How can a small helical protein grip a surface where a few greasy side chains lie scattered among asparagines, serine and exposed backbone? The nonpolar patches offer something to cover, but any polar group buried along with them needs a hydrogen bond to replace the water it loses. That is the problem posed by this site on a carbohydrate-binding protein from a Bacillota bacterium.

Target sequence: MFKNGVLTPDMVSQGEPVTVEYDGLLSRCGADHIYLHYGFDGWHDSRTIPMSHRPVAGYMATVVADGSEEVNFCFKDSANNWDNNSGWNWNCKIK

Starting minibinder, 85 residues: DEERRRAREEKRRRLYQAISEEFLELARTNREARRRFVALHSKYTAPGAPLSDPRVFLEELLEILKEIDPELAEEFEEIGEKLLQ

Structure prediction before any mutation:
Amino acid sequence: MFKNGVLTPDMVSQGEPVTVEYDGLLSRCGADHIYLHYGFDGWHDSRTIPMSHRPVAGYMATVVADGSEEVNFCFKDSANNWDNNSGWNWNCKIK
Amino acid sequence: DEERRRAREEKRRRLYQAISEEFLELARTNREARRRFVALHSKYTAPGAPLSDPRVFLEELLEILKEIDPELAEEFEEIGEKLLQ
Repeated sequence: MFKNGVLTPDMVSQGEPVTVEYDGLLSRCGADHIYLHYGFDGWHDSRTIPMSHRPVAGYMATVVADGSEEVNFCFKDSANNWDNNSGWNWNCKIK
Repeated sequence: DEERRRAREEKRRRLYQAISEEFLELARTNREARRRFVALHSKYTAPGAPLSDPRVFLEELLEILKEIDPELAEEFEEIGEKLLQ
């Protein structure tokens, strides 16, 4: 599902990979490095990982759906600016 | 009452989104303006903080823009006022 510069699956099975693609606020404002900040089931076990930049496809990262209900995520750059979907954030459901 | 609070928050989020969309289009060729925008936007939309009135964000943004690109500030002021009507 594409929403505000982010493409992810709507739903995945527990333990399966989730690929997140990003071309939102941070990349459009010229960020050099973008990080995926994610957690599970209401931001539990959250962590931050670097995203890979591809010239045509934008930023990408893959994480494992180790929660029971959802993966929560948002983005930051190396200057600690955040893109949290104007406060909505994003999620991918886990079945 | 909880429903009304959620509706006000949703309206504020949509206004911040609309402001961002209009700004990024106008500032496509102004990297410094975009850098200042994202820093300010992050201040007003940080995780875990309630969204402030979008007019406060817009006023501070316009002060920054007047310093670095007065013509962009003038154009965006008109757009911002229409969005907040």

The binder's first helix reaches from target W88 to target L25 and R28. Its second helix and the following loop meet target L25, C29 and the stretch around N81 to N84. Each step mutates the parent, meaning the best design so far. All structures and outcomes are predictions from a modelled interface, not measurements.

## Step 1: Both helices

Problem: Binder R13 lies against target S86, G87 and W88, Q17 touches W88 and hydrogen-bonds to target N4, and A39 grazes target N81. What follows from R13→M/Q17→S/A39→R?

Solution: The modelled interaction gets stronger, and this becomes the parent. M13 covers the same patch, the S17 backbone bonds to target S86, and R39 bonds to target N81 and the A79 backbone. Binder E10 loses its hydrogen bond to W88, and R14 its packing there. The new bonds may outweigh the losses, but no single mutation can be credited.

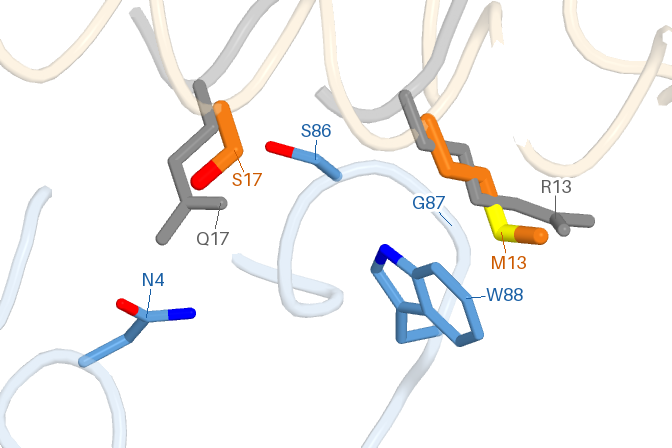
R13→M/Q17→S near target N4, S86, G87 and W88, with old side chains gray, new ones orange and target residues blue. Only one of the repeated predictions is pictured each time, with dashes for its possible hydrogen bonds; the discussion ignores those that don't recur across predictions.

## Step 2: An added methyl

Problem: Binder S42, in helix 2, rests on target N81 and hydrogen-bonds to the W82 backbone. How does S42→T fare?

Solution: It comes out behind in the prediction and is dropped. T42 keeps both contacts and adds packing against W82, but binder P47 loses its hold on that tryptophan. In this parent, the exchange may be a poor one.

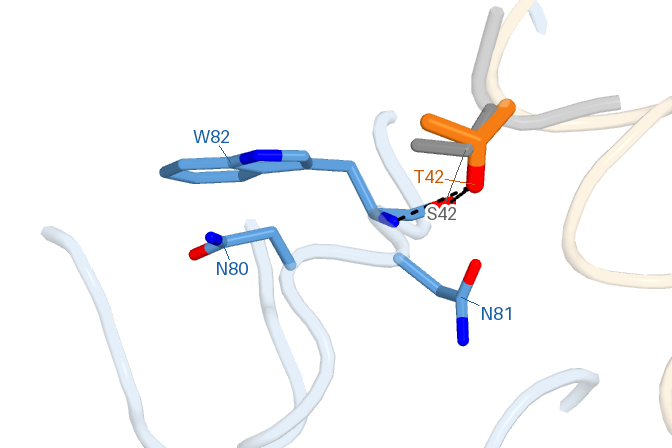
S42→T beside target N80, N81 and W82.

## Step 3: An indole and two amides

Problem: Binder M13 covers target S86 to W88, S42 meets N81 and W82, and the backbone of loop residue T45 bonds to target N84. What does M13→W/S42→N/T45→N do?

Solution: The calculation strongly disfavors it, so the parent stays. No reliable binding geometry emerges. A bulky indole or the longer polar groups could disrupt the fit, but there are no contacts to confirm either idea.

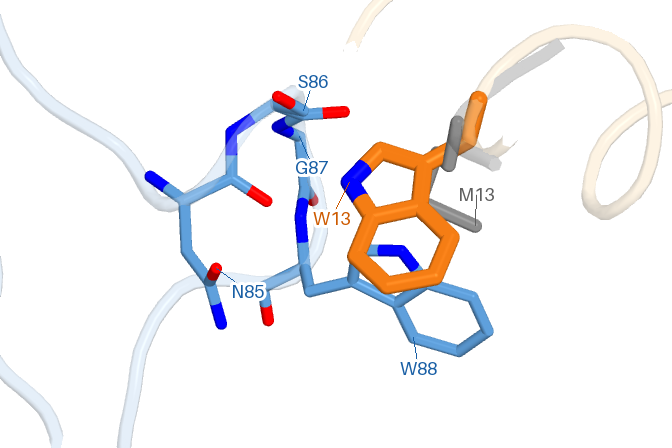
M13→W, laid onto the parent's pose, near target N85, S86, G87 and W88.

## Step 4: Serine to valine

Problem: Binder S20, in helix 1, has no consistent contact with the target. Does S20→V matter?

Solution: The variant comes out ahead in the prediction and is carried forward. V20 lightly brushes target L25 and S86. A small nonpolar group plausibly suits the space beside that leucine better than a hydroxyl does.

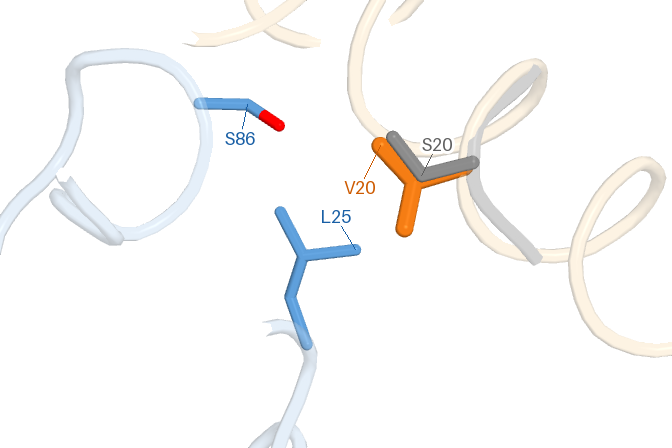
S20→V with target L25 and S86.

## Step 5: A charge reversal and the loop

Problem: Binder E10, in helix 1, leans on target W88. In the loop, the T45 backbone bonds to target N84 and L51 skims S86. What comes of E10→K/T45→N/L51→A?

Solution: It falls far behind in the prediction and is discarded. The binder cannot be placed with confidence. Step 3 also included T45→N, which casts suspicion on that mutation, though neither step isolates it.

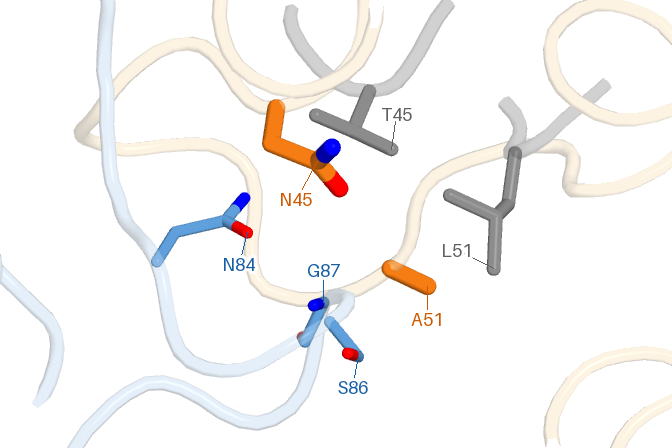
T45→N/L51→A near target N84, S86 and G87.

## Step 6: Two peripheral positions

Problem: Neither binder R36, in helix 2, nor A46, in the loop, steadily touches the target. What is the effect of R36→K/A46→L?

Solution: The calculation favors the pair, and both are kept. K36 still makes no lasting contact, while L46 just reaches target N84. Leucine may help seat the loop, but so light a touch explains little.

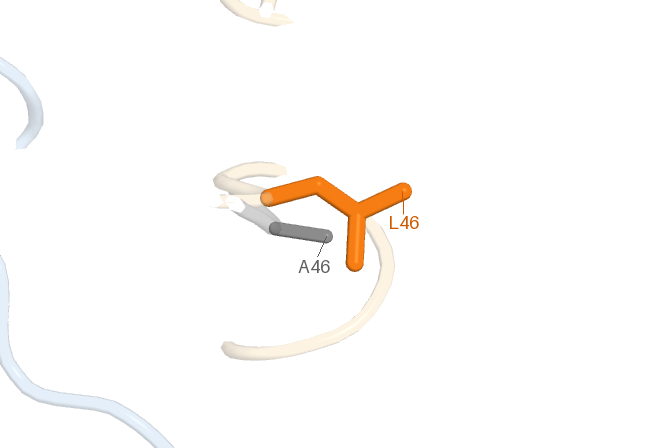
A46→L, with no target residue close enough to draw.

## Step 7: Trimming an arginine

Problem: Binder R34, in helix 2, hydrogen-bonds to the backbone of target R28 and lies against C29. What happens with R34→A?

Solution: The prediction is essentially level, and the parent stays. A34 still touches C29 but cannot make the hydrogen bond. That bond may have been worth little once the cost of ordering and desolvating arginine was paid.

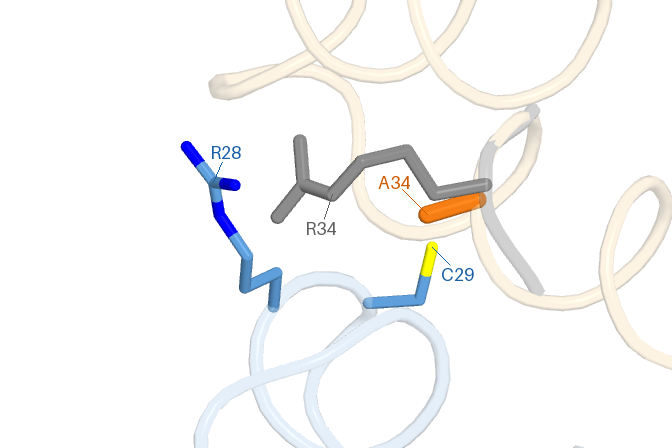
R34→A beside target R28 and C29.

## Step 8: Two smaller residues

Problem: Binder A27, in helix 1, has no regular target contact, and R34 still meets target R28 and C29. What about A27→G/R34→A?

Solution: Together they strengthen the modelled interaction, giving a new parent. A34 touches C29 and G27 stays out of contact. Binder F23 now rests on C29, while L24 loses its packing on target L25. Since R34→A alone was neutral, glycine appears to make the difference, perhaps by letting the helices settle differently around C29.

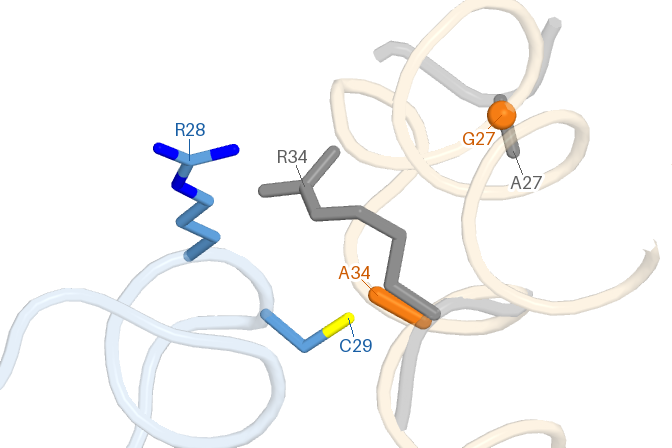
A27→G/R34→A with target R28 and C29.

## Step 9: Facing arginines

Problem: Binder R28, in the loop between the helices, sits near the target's own R28, pairing two positive charges. How does R28→Q compare?

Solution: The calculation sees little difference, so the mutation is not kept. Q28 only grazes the target arginine. Water may already screen these charges enough that removing one gains little.

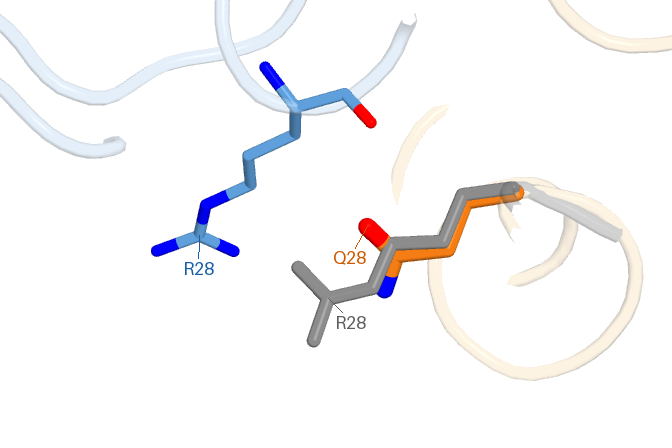
Binder R28→Q opposite target R28.

## Step 10: Glutamate to methionine

Problem: Binder E10 lies against target W88. What does the nonpolar replacement E10→M bring?

Solution: Predicted binding is about unchanged, and E10 remains. M10 rests on the same ring, suggesting that this contact depends on the carbon chain both residues offer more than on charge.

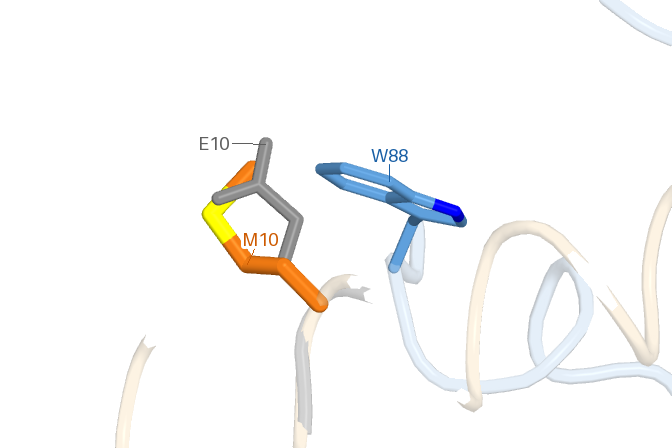
E10→M next to target W88.

## Step 11: Threonine in a new background

Problem: Binder S42 still touches target N81 and bonds to the W82 backbone, but the parent has changed since step 2. How does S42→T fare now?

Solution: This time it is favored by the calculation and joins the parent. T42 keeps serine's contacts, and binder P47 stays on W82. The intervening mutations may let the methyl fit without disturbing the loop, although the contacts do not show where the gain arises.

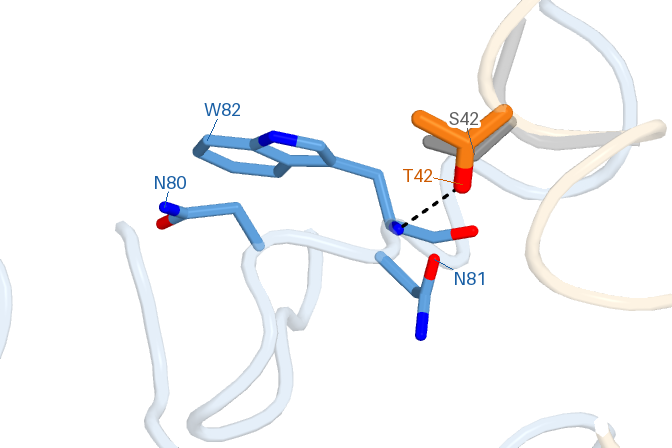
S42→T in the later parent, beside target N80, N81 and W82.

## Step 12: Along helix 1

Problem: Binder R14 brushes target W88, F23 covers C29, and L24, in the current parent, touches both target L25 and R28. What results from R14→H/F23→M/L24→M?

Solution: The modelled interaction gets much weaker, and the parent stands. H14 and M23 make no steady contact, while M24 keeps leucine's partners and adds target G24. Binder E10 leaves W88, and the two R28 side chains move apart. Uncovering C29 and part of W88 is a plausible cost, though the mutations cannot be separated.

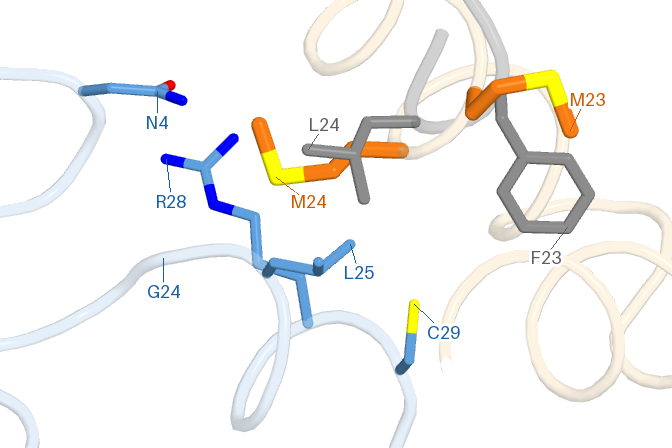
F23→M/L24→M near target N4, G24, L25, R28 and C29.

## Step 13: Arginine to lysine

Problem: By now binder R39 only skims target A79 and N81. Does R39→K change anything?

Solution: The two designs roughly tie in the prediction, and R39 stays. K39 keeps a faint contact with N81. With arginine's earlier hydrogen bonds already gone, there is probably little to lose.

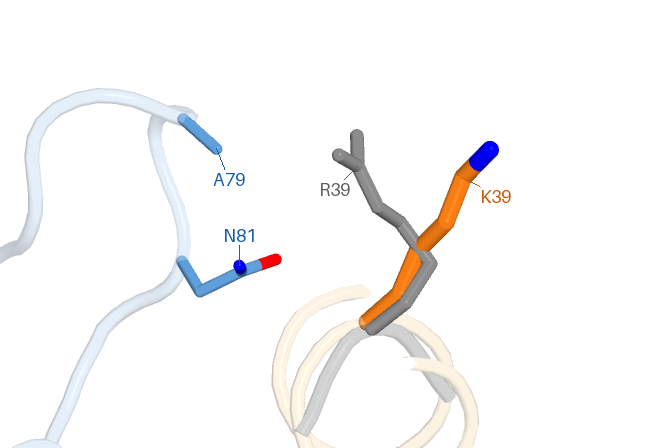
R39→K with target A79 and N81.

## Step 14: Revisiting position 13

Problem: Binder M13 spans target S86, G87 and W88. What does the reversion M13→R do?

Solution: Computed binding holds about steady, so M13 is retained. R13 touches G87 and W88, binder E10 regains its hydrogen bond to W88, and R14 and S17 settle against that ring. Either long, flexible side chain seems adequate, which cautions against crediting methionine for step 1.

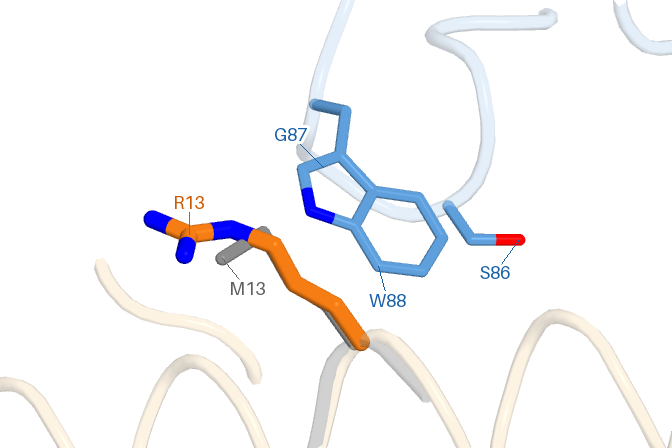
M13→R near target S86, G87 and W88.

## Step 15: Around the target leucine

Problem: Binder L24 contacts target L25 and R28, while H41, in helix 2, also meets L25. How does L24→M/H41→I perform?

Solution: It is heavily disfavored by the calculation and set aside. No trustworthy pose is found. Branched isoleucine may be a poor substitute for a flat histidine ring, but L24→M also featured in the large setback of step 12, so either could be responsible.

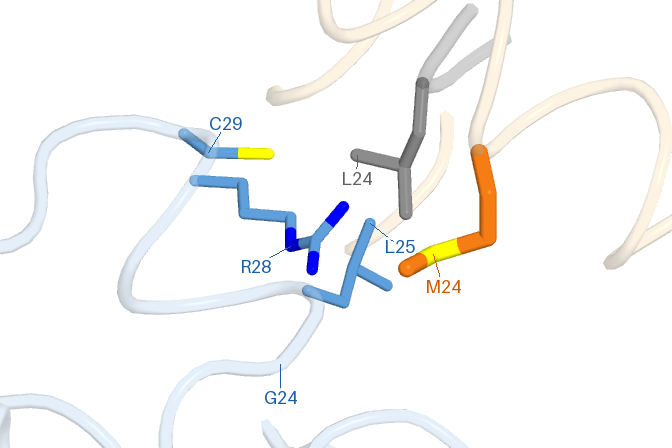
L24→M beside target G24, L25, R28 and C29.

## Step 16: A leucine and two aromatics

Problem: Binder M13 covers target S86 to W88, binder R28 faces target R28, and loop residue P47 rests on target W82. Where does M13→L/R28→Y/P47→W land?

Solution: Far behind the parent in the prediction, so nothing is kept. L13 touches G87 and W88, Y28 grazes target R28 and C29, and W47 finds no stable partner. Binder S17 loses its backbone bond to S86. Binder H41 and T45 gain hydrogen bonds to S86 and N84 respectively, and T42 gains packing on W82. These apparently fail to repay the losses, among which the proline contact is a likely one to matter.

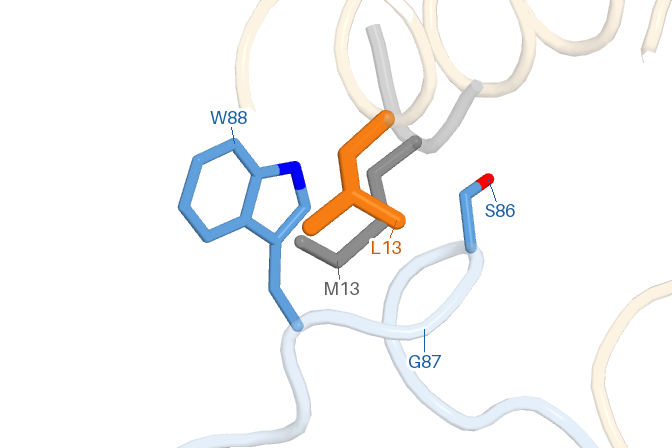
M13→L near target S86, G87 and W88.

## Step 17: A methyl removed

Problem: Binder T45 bonds to target N84 through its backbone. What is the result of T45→S?

Solution: The modelled interaction weakens, and T45 stays. S45 preserves the bond, and binder V38 gains contact with target L26, so the contacts do not explain the decline. Threonine's branching may shape the loop, an idea that also fits both T45→N variants.

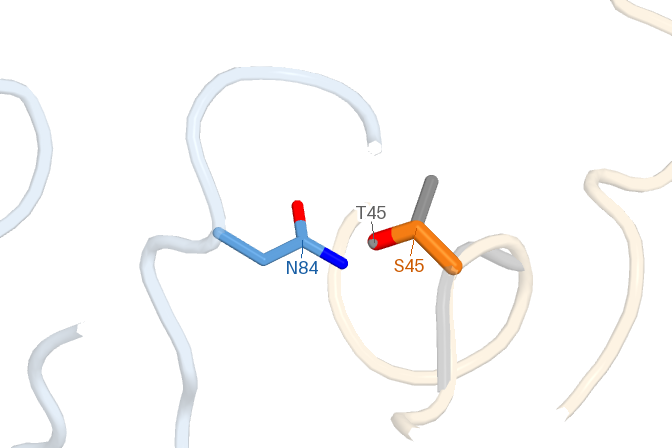
T45→S beside target N84.

## Step 18: Shifting surface charges

Problem: In helix 1, binder R14 lightly touches target W88 and Y16 skims S86, while binder R28 remains near target R28. What does R14→Q/Y16→E/R28→K yield?

Solution: Predicted binding is much weaker, and the parent is unchanged. The model gives no dependable pose. Helix 1 becomes more negative and loses an aromatic ring, either of which might matter, but the cause is unresolved.

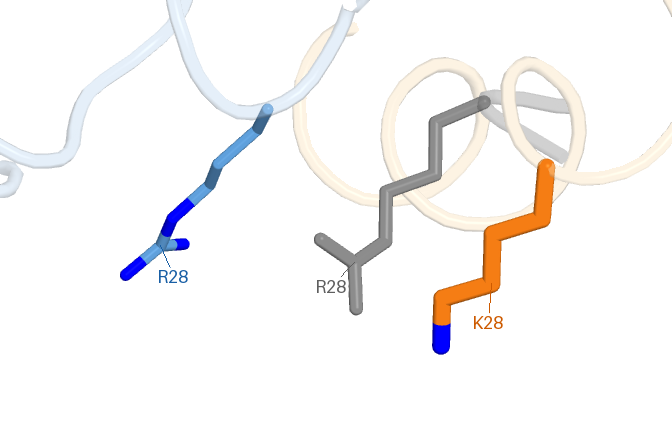
Binder R28→K, laid onto the parent's pose, opposite target R28.

## The resulting design

The best design is the one made in step 11. It carries R13→M/Q17→S/S20→V/A27→G/R34→A/R36→K/A39→R/S42→T/A46→L and comes out far ahead of the start in the prediction, with a confidently modelled interface.

Final sequence: DEERRRAREEKRMRLYSAIVEEFLELGRTNREAARKFVRLHTKYTLPGAPLSDPRVFLEELLEILKEIDPELAEEFEEIGEKLLQ

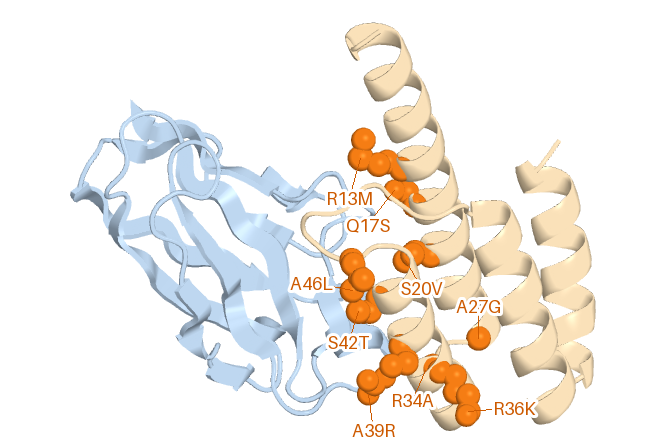
The final complex, with the target pale blue, the binder pale orange and side chains that differ from the start as orange spheres.

## What this target wants

Around target L25 and C29, the predictions favor a close, largely nonpolar cover from binder F23, L24, A34, F37, V38 and H41. Valine at 20 helps, as does glycine at 27 alongside A34. Over target S86 to W88, they favor a long, flexible methionine or arginine at binder position 13, with S17 hydrogen-bonding to S86 and either glutamate or methionine at 10.

Along target N81 to N84, the favored arrangement uses compact binder residues: T42 bonds to the W82 backbone, the T45 backbone bonds to N84, and P47 rests on W82. Threonine is preferred to serine at 45, while its advantage at 42 depends on the surrounding sequence.

The calculations offer little reward for neutralizing binder R28 or preserving the hydrogen bond of R34. They argue against combinations that replace F23, L24 or H41, put asparagine at 45 or tryptophan at 13 or 47, or make positions 14 and 16 more negative. Those warnings apply to the combinations tried, since none of these mutations was tested alone.